# Point Mutations in an Antibody Fv Against a Rieske Domain-Containing Protein

The target is a Rieske domain-containing protein from Alphaproteobacteria.

Target sequence: MSESWHKLIAQDEFPETGKLAAIVAGWYVLVAKTDDGFHAVNDRCTHQAALLSGGRIRRGAVMCPLHGARFEMATGRCIGGAYKDLRTFDLRVEDGQIEVCVPDEPPGMEEVPVES

Starting Fv, numbered sequentially along each chain: VH: EVQLLESGGGLVQPGGSLRLSCAASGFISDYSALSWVRQAPGKGLEWVSSINVRFGNTYYADSVKGRFTISRDNSKNTLYLQMNSLRAEDTAVYYCARTPVVIIRGINETDVWGQGTTVTVSS VL: QAVLTQPASLSASPGASASLTCTLRSGFFVRNYIIYWYQQKPGSPPQYLLRYASESDKQQGSGVPSRFSGSKDASANAGILLISGLQSEDEADYYCMIQYRNAGVFGGGTKLTVL

Folding the sequences together gives this model.
Amino acid sequence: MSESWHKLIAQDEFPETGKLAAIVAGWYVLVAKTDDGFHAVNDRCTHQAALLSGGRIRRGAVMCPLHGARFEMATGRCIGGAYKDLRTFDLRVEDGQIEVCVPDEPPGMEEVPVES
Amino acid sequence: EVQLLESGGGLVQPGGSLRLSCAASGFISDYSALSWVRQAPGKGLEWVSSINVRFGNTYYADSVKGRFTISRDNSKNTLYLQMNSLRAEDTAVYYCARTPVVIIRGINETDVWGQGTTVTVSS
Amino acid sequence: QAVLTQPASLSASPGASASLTCTLRSGFFVRNYIIYWYQQKPGSPPQYLLRYASESDKQQGSGVPSRFSGSKDASANAGILLISGLQSEDEADYYCMIQYRNAGVFGGGTKLTVL
């Protein structure tokens, strides 16, 4: 599957909240800054498809604002294993810019969040 | 405010070539794609080609692949469309447009369209 | 096999509302796409009106009156452009567009007549 890199934001302009939500070529992406760097996941909780970007980032994990499911930002792993892991995206910092790689194919139904 | 101005249209024989230009005034962000969209007389809009501003990836409609080349001068806020092996069905008004590819809440890019330049392919 | 289908024409009275549809072909799901809308008056280039992904992710074009709004009808698999309080200057062609595999895909356009 073909993928392409996209610019998100300068590293020094990253929100103080420690997270950024974007739609990147149709893909819903949540980026978080954790102790070990920047990580990108599909901004869609695997429980009930809620946007994760409204949730808190704590100890490197995002908590879904709907029912509190927690996911590691670095791996997408559902903590406790109750739900499927999140889709992740490759991320790099290039010349001070945070960039993310998403498929050229549009997301499917299982990759798009539901309006909350 | 970004403004786009196309030029280079004209009358050309089948099999001929033209190069269209699109000069941008104002900032074109790395969140954008620049595109050529055409409209044949009495017809709807047809996407022709796009280039990603940040990384330079290019994309073409099947109807123009191998004949048209989109490019951008990195130093000059100018988009080009090199059109070779022109056919009667390429007759259209050609518009330059900017469309966001990356949408970040709080950073709102809009679509911008030029006035168009007319290409007529006729013997 | 058009990806986007729009009715060729629509008529409505001044002061009324018009609901313009942009229906996606089977195999495409409107929920997955940002729907872009453009207005084109005779002899003029297209003008961006708005885009709609969801109520949380939508944008009105600069200077576009609030009586223009976007929505989606999932049961009809369609994007919707609603124009309320129709004025004579709203008489124009209206195009929808989605981005698919890094390409723009336009509908055939709807000619709106205000009578």
């Amino acid at each position: 599957m073909s993928e392409s890199w996209h610019k998100l934001i300068a590293q020094d302009e990253f929100p103080e909240t420690g997270k950024l939500a974007a739609i990147v070529a149709g893909w819903y992406v949540l980026v978080a800054k954790t102790d070990d760097g920047f990580h990108a996941v599909n901004d869609r909780c695997t429980h009930q498809a809620a946007l994760l970007s409204g949730g808190r980032i704590r100890r490197g994990a995002v908590m879904c604002p709907l029912h509190g499911a927690r996911f590691e930002m670095a791996t997408g792993r559902c903590i406790g294993g109750a739900y499927k892991d999140l889709r992740t995206f490759d991320l790099r910092v290039e010349d001070g810019q945070i960039e993310v790689c998403v498929p050229d194919e549009p997301p499917g139904m299982e990759e798009v969040p539901v309006e909350s | 405010e970004v403004q786009l101005l196309e030029s280079g249209g004209g009358l050309v024989q089948p099999g001929g070539s033209l190069r269209l230009s699109c000069a941008a005034s104002g900032f074109i962000s790395d969140y954008s794609a620049l595109s050529w969209v055409r409209q044949a007389p009495g017809k709807g809009l047809e996407w022709v080609s796009s280039i990603n501003v940040r990384f330079g990836n290019t994309y073409y409609a099947d109807s123009v692949k191998g004949r048209f080349t989109i490019s951008r001068d990195n130093s000059k806020n100018t988009l080009y469309l090199q059109m070779n092996s022109l056919r009667a069905e390429d007759t259209a008004v050609y518009y330059c447009a900017r469309t966001p590819v990356v949408i970040i809440r709080g950073i709102n890019e809009t679509d911008v369209w030029g006035q168009g330049t007319t290409v007529t392919v006729s013997s | 096999q058009a990806v986007l289908t729009q009715p060729a024409s629509l008529s409505a009275s001044p002061g009324a509302s018009a609901s313009l549809t942009c229906t996606l072909r089977s195999g495409f799901f409107v929920r997955n796409y940002i729907i872009y809308w453009y207005q084109q008056k005779p002899g003029s280039p297209p003008q961006y009106l708005l885009r709609y992904a969801s109520e949380s992710d939508k944008q009105q074009g600069s200077g576009v009156p609030s009586r223009f709004s976007g929505s989606k009808d999932a049961s009809a698999n369609a994007g919707i452009l609603l124009i309320s309080g129709l004025q004579s200057e709203d008489e124009a062609d209206y195009y929808c567009m989605i981005q698919y595999r890094n390409a723009g895909v336009f509908g055939g356009g709807t000619k709106l007549t205000v009578l």

All structures and outcomes described here are computational predictions that await experimental verification.

## 1. Light-chain Asn32→Val

Light-chain Asn32, in CDR-L1, rests against target Met109 and Val112. The takeaway for Asn32→Val is that predicted binding improves, and this mutant becomes the template.

Valine keeps both partners and adds target Pro107. Elsewhere, heavy-chain Ile104 gains contact with target Leu20, and light-chain Ile34 with target Ile23. A hydrocarbon side chain probably suits the nonpolar surroundings of position 32 better than a polar amide does.

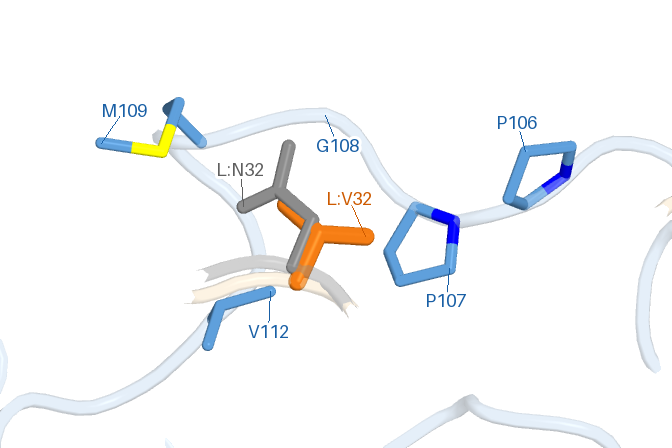
Light-chain Asn32→Val, with the old side chain in gray, the new one in orange, and target residues including Pro107, Met109 and Val112 in blue. Each close-up shows one of several predicted models, with close polar atoms joined by dashes; the text goes by what most predictions agree on, which may be fewer bonds.

## 2. Light-chain Asp57→Leu

In CDR-L2, light-chain Asp57 touches Ile23 on a target strand. In this binder, Asp57→Leu is not predicted to alter binding appreciably, so the template stands.

Leucine retains target Ile23 and reaches target Tyr28, while light-chain Arg31 loses its packing against target Val112. The gain and loss may offset each other.

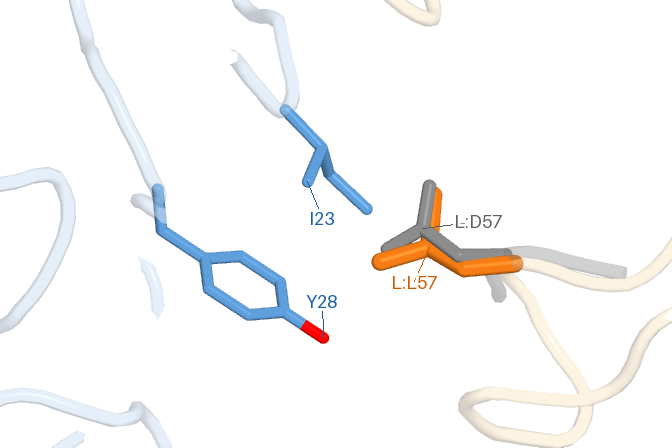
Light-chain Asp57→Leu beside target Ile23 and Tyr28.

## 3. Light-chain Tyr33→Ile

Light-chain Tyr33 of CDR-L1 lies against Pro106 in a target loop. If Tyr33→Ile is tested, it should come out behind the template, so tyrosine stays.

Isoleucine makes no lasting contact with the target. Light-chain Arg31 also stops packing against target Val112, and light-chain Asp57 comes near the similarly charged target Glu115. The shorter, branched side chain may lack the reach of the ring and support the neighbouring residues differently.

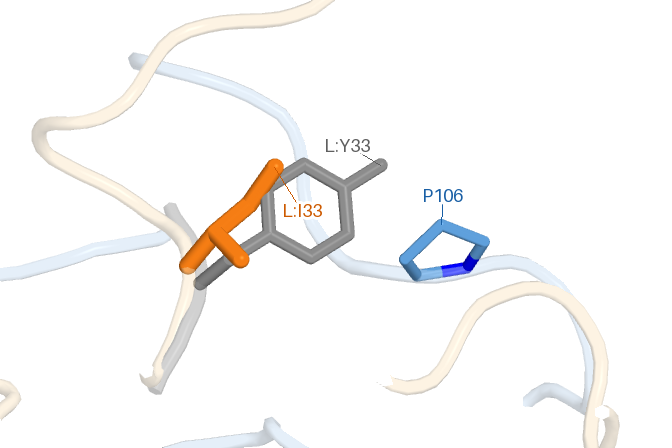
Light-chain Tyr33→Ile beside target Pro106.

## 4. Light-chain Val32→Leu

The template's light-chain Val32 contacts target Pro107, Met109 and Val112. For Val32→Leu, the upshot is that modelled binding holds steady, and valine is retained.

Leucine meets target Gly108, Met109 and Val112, while light-chain Arg31, Tyr33 and Arg101 lose their packing against target Val112, Pro106 and Glu105, respectively. Nonpolar character seems to matter more at position 32 than exact shape.

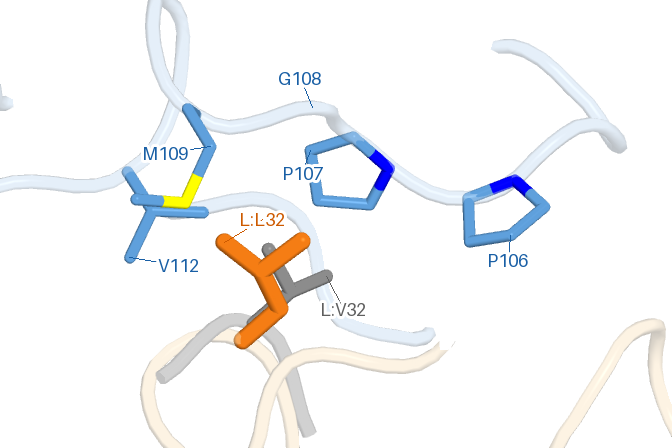
Light-chain Val32→Leu with target Pro107, Gly108, Met109 and Val112.

## 5. Heavy-chain Val101→Trp

Heavy-chain Val101, in CDR-H3, nestles against target Ala25, and their backbones share a hydrogen bond. In this binder, Val101→Trp reduces predicted binding and is not carried forward.

Tryptophan preserves the hydrogen bond but not the packing. Heavy-chain Tyr31 loses its hold on target Leu8, light-chain Arg31 no longer rests on target Val112, and light-chain Asp57 approaches target Glu115. The indole is probably too bulky for this site, unsettling contacts in both chains.

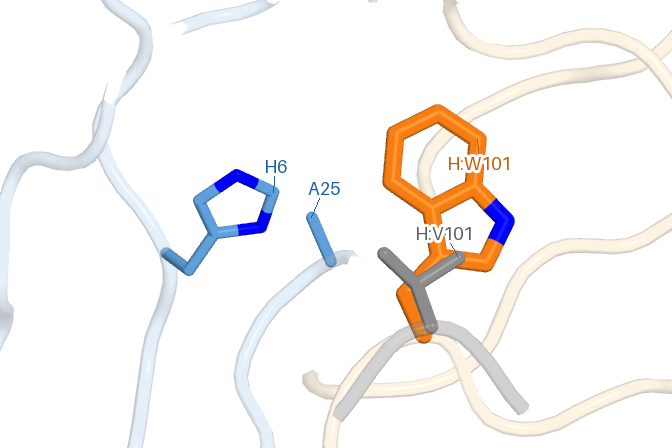
Heavy-chain Val101→Trp near target His6 and Ala25.

## 6. Light-chain Ile34→Trp

Light-chain Ile34 in CDR-L1 sits against target Ile23. Put to the test, Ile34→Trp would be expected to trail the template, which keeps its isoleucine.

Tryptophan still touches target Ile23, but heavy-chain Ile104 parts from target Leu20. The larger side chain finds no new partner and may instead nudge CDR-H3 out of place.

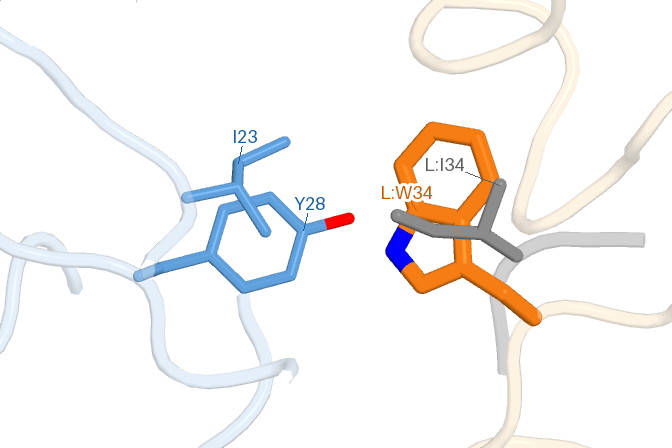
Light-chain Ile34→Trp with target Ile23 and Tyr28.

## 7. Light-chain Tyr100→His

In CDR-L3, light-chain Tyr100 leans on target Pro106. The result for Tyr100→His is that computed binding improves, and histidine joins light-chain Val32 in the template.

Histidine keeps the proline contact, while light-chain Arg31 gives up its packing against target Val112 and its hydrogen bond to the backbone of target Pro113. A smaller ring may fit more comfortably here, but the contacts do not explain the gain.

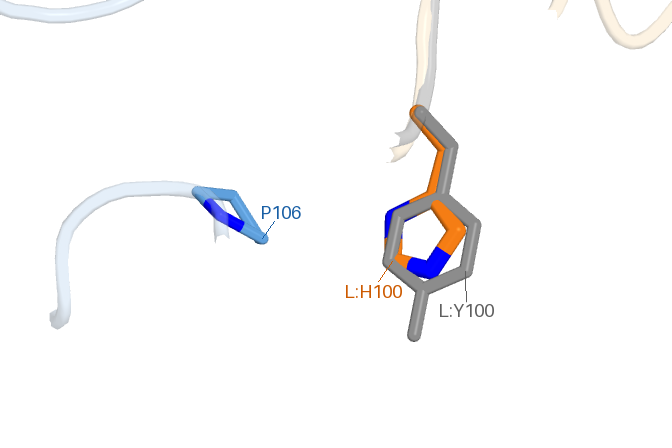
Light-chain Tyr100→His next to target Pro106.

## 8. Heavy-chain Val102→Tyr

Heavy-chain Val102 of CDR-H3 contacts target His6 and Val24, which lie on separate strands. In this binder, Val102→Tyr sharply reduces predicted binding, and the template is unchanged.

Tyrosine keeps those partners and extends to target Lys7 and Leu8, hydrogen-bonding to their backbones. However, heavy-chain Val101 loses both its backbone hydrogen bond and its packing with target Ala25. Making room for the ring probably pries this part of CDR-H3 away, a cost that the added contacts do not repay.

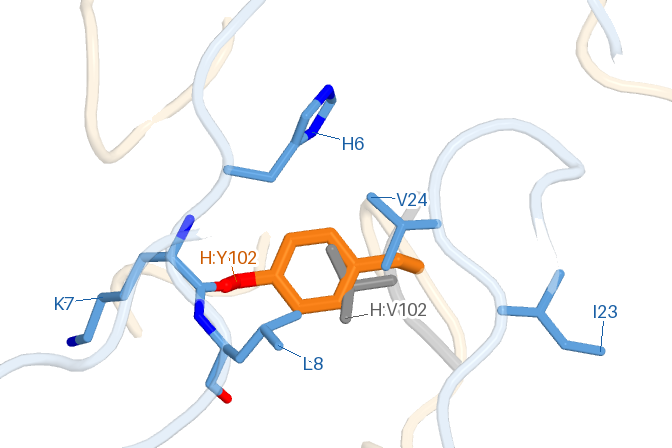
Heavy-chain Val102→Tyr among target His6, Lys7, Leu8, Ile23 and Val24.

## 9. Heavy-chain Asp30→Tyr

Heavy-chain Asp30, in CDR-H1, lies against target Lys7 and forms a salt bridge with it. If tested, Asp30→Tyr should fall behind the template, so aspartate remains.

Tyrosine still touches the lysine but, being neutral, cannot form the salt bridge. The missing charge pairing is the likely cause.

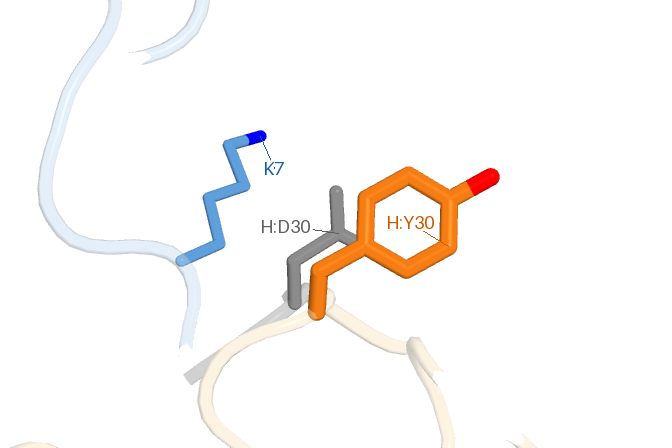
Heavy-chain Asp30→Tyr beside target Lys7.

## 10. Heavy-chain Tyr31→Arg

Also in CDR-H1, heavy-chain Tyr31 contacts target Leu8 and hydrogen-bonds to its backbone. The takeaway for Tyr31→Arg is that predicted binding improves greatly, and the mutation enters the template.

Arginine preserves both interactions and also lies along target Lys7, despite their shared positive charge. Heavy-chain Val102 gains contact with target Leu8. The flexible side chain may allow a closer fit against this strand, with the nearby heavy-chain Asp30 perhaps tempering the repulsion.

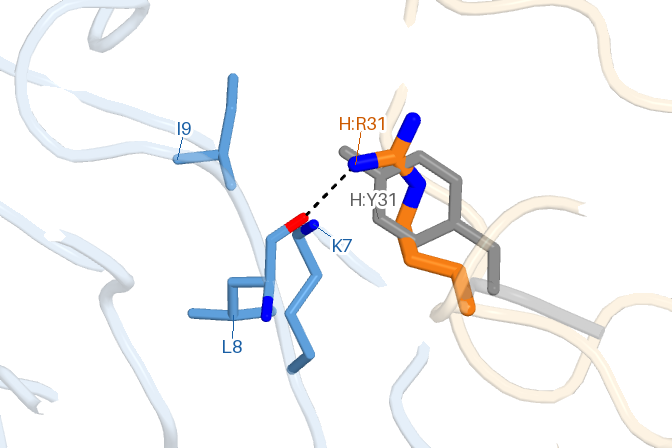
Heavy-chain Tyr31→Arg with target Lys7, Leu8 and Ile9.

## 11. Heavy-chain Val102→Arg

Heavy-chain Val102 now touches target His6, Leu8 and Val24. In this binder, Val102→Arg is predicted to weaken binding severely, and valine is kept.

The mutant cannot be placed reliably on the target, so its contacts are unknown. Together with the tyrosine mutant, it suggests that this largely nonpolar site has little room for a big side chain, and burying a charge could add a further penalty.

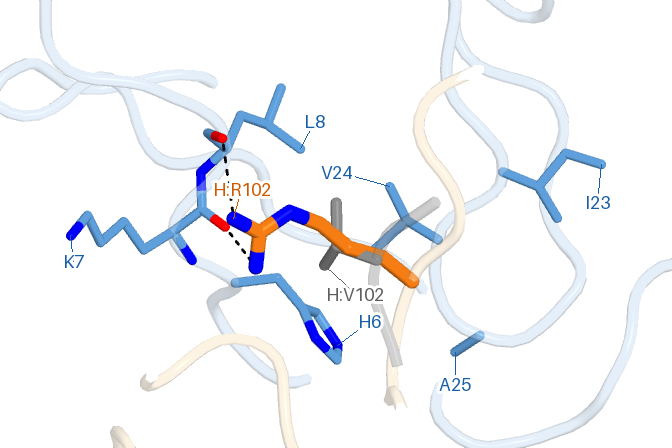
Heavy-chain Val102→Arg with target residues including His6, Leu8 and Val24.

## 12. Light-chain Asn102→Ser

Light-chain Asn102 in CDR-L3 only grazes target Asp104. In a test, Asn102→Ser should come out about level with the template, and it is not adopted.

Serine has no persistent target partner, while light-chain Arg31 regains its packing against target Val112. The marginal asparagine contact apparently contributes little.

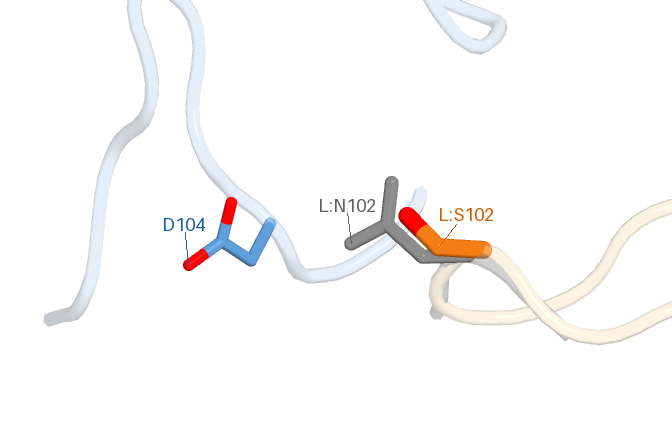
Light-chain Asn102→Ser near target Asp104.

## 13. Heavy-chain Phe55→Gly

Heavy-chain Phe55, in CDR-H2, rests on target Trp5, His6 and Glu99. For Phe55→Gly, the finding is that modelled binding holds steady, and the template keeps phenylalanine.

Glycine maintains none of these contacts, so the contacts alone do not account for the result. The ring may simply add little net stabilization, even though it touches the target.

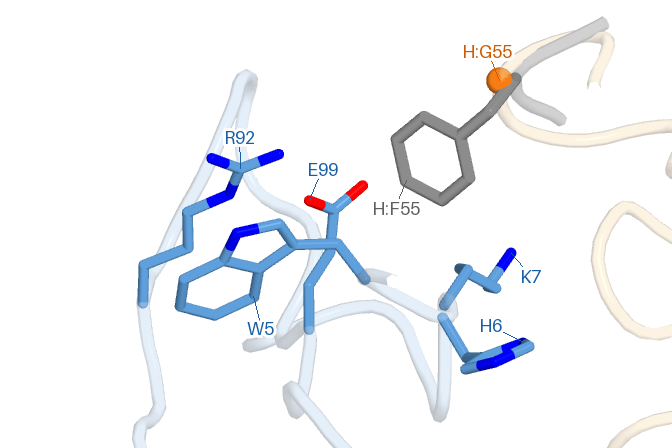
Heavy-chain Phe55→Gly with target residues including Trp5, His6 and Glu99.

## 14. Heavy-chain Asp30→Glu

Heavy-chain Asp30 remains paired with target Lys7 in the template. In this binder, Asp30→Glu leaves predicted binding essentially unaltered, so aspartate stays.

Glutamate reproduces both the packing and the salt bridge. Set beside the tyrosine mutant at this position, it implies that negative charge matters more than side-chain length.

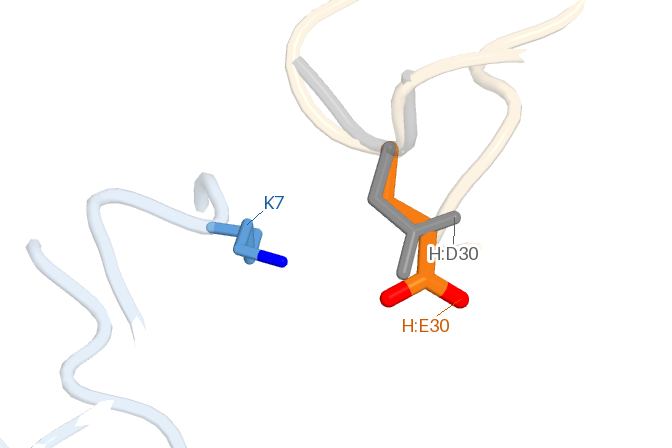
Heavy-chain Asp30→Glu next to target Lys7.

## 15. Light-chain Arg101→Ser

Light-chain Arg101 of CDR-L3 lies against target Glu105 and forms a salt bridge with it. If Arg101→Ser is tested, it should roughly match the template, which retains arginine.

Serine merely brushes target Asp104, Glu105 and Pro106. The lost salt bridge may be worth little because its attraction is balanced by the cost of stripping water from the charged groups.

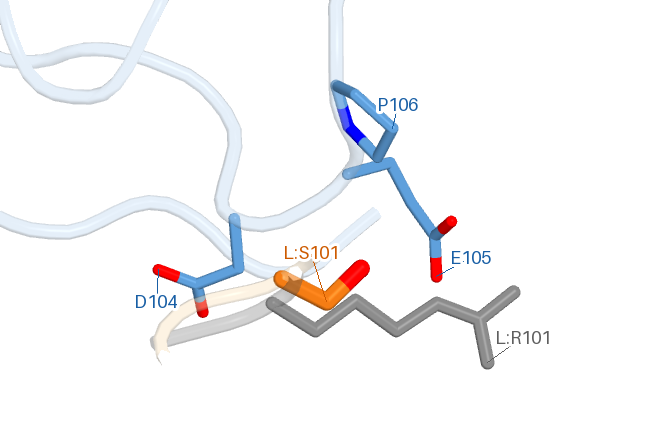
Light-chain Arg101→Ser beside target Asp104, Glu105 and Pro106.

## 16. Light-chain Phe29→Tyr

In CDR-L1, light-chain Phe29 contacts Met109 in a helical part of the target. The upshot for Phe29→Tyr is that computed binding stays about the same, and the mutation is not kept.

Tyrosine touches the same methionine. The shared aromatic ring probably provides the contact, with the hydroxyl making little difference.

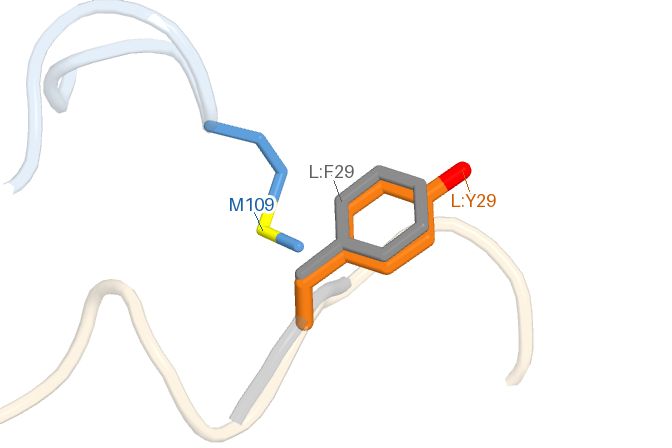
Light-chain Phe29→Tyr beside target Met109.

## The best design and what the predictions favor

The best design combines light-chain Asn32→Val + Tyr100→His with heavy-chain Tyr31→Arg, and it is predicted to bind far better than the starting Fv.

Final sequence: VH: EVQLLESGGGLVQPGGSLRLSCAASGFISDRSALSWVRQAPGKGLEWVSSINVRFGNTYYADSVKGRFTISRDNSKNTLYLQMNSLRAEDTAVYYCARTPVVIIRGINETDVWGQGTTVTVSS VL: QAVLTQPASLSASPGASASLTCTLRSGFFVRVYIIYWYQQKPGSPPQYLLRYASESDKQQGSGVPSRFSGSKDASANAGILLISGLQSEDEADYYCMIQHRNAGVFGGGTKLTVL

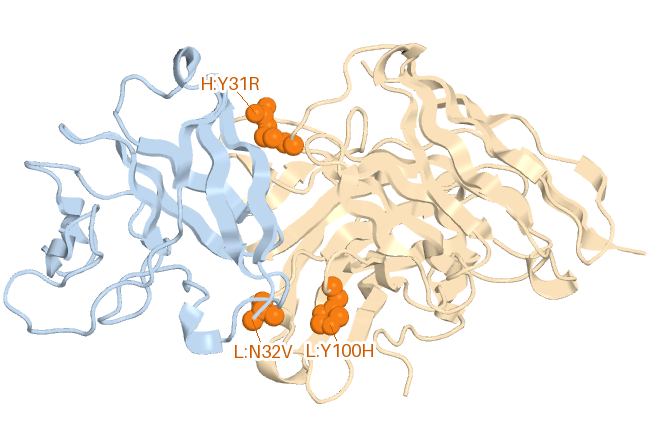
The whole final complex, with the target in pale blue, the binder in pale orange and the side chains that differ from the start as orange spheres.

In the modelled complex, CDR-H3 runs alongside a target strand, with heavy-chain Val101, Ile103 and Arg105 hydrogen-bonded backbone to backbone with target Ala25, Ile23 and Ala21. The predictions favor compact nonpolar side chains in and around this pairing: valine at heavy-chain 101 and especially 102, and isoleucine at light-chain 34. Against target Lys7 and Leu8, they favor an acidic residue at heavy-chain 30 and arginine at heavy-chain 31.

Along the target segment from Pro106 to Val112, the preferred residues are valine or leucine at light-chain 32 and histidine over tyrosine at light-chain 100. Tyrosine is favored over isoleucine at light-chain 33, although its proline contact does not persist in the final complex. Heavy-chain 55 and light-chain 29, 57, 101 and 102 tolerate the substitutions examined.

The predictions argue against removing the negative charge facing target Lys7 and, above all, against bulky replacements where CDR-H3 meets the target strand, even when they add contacts.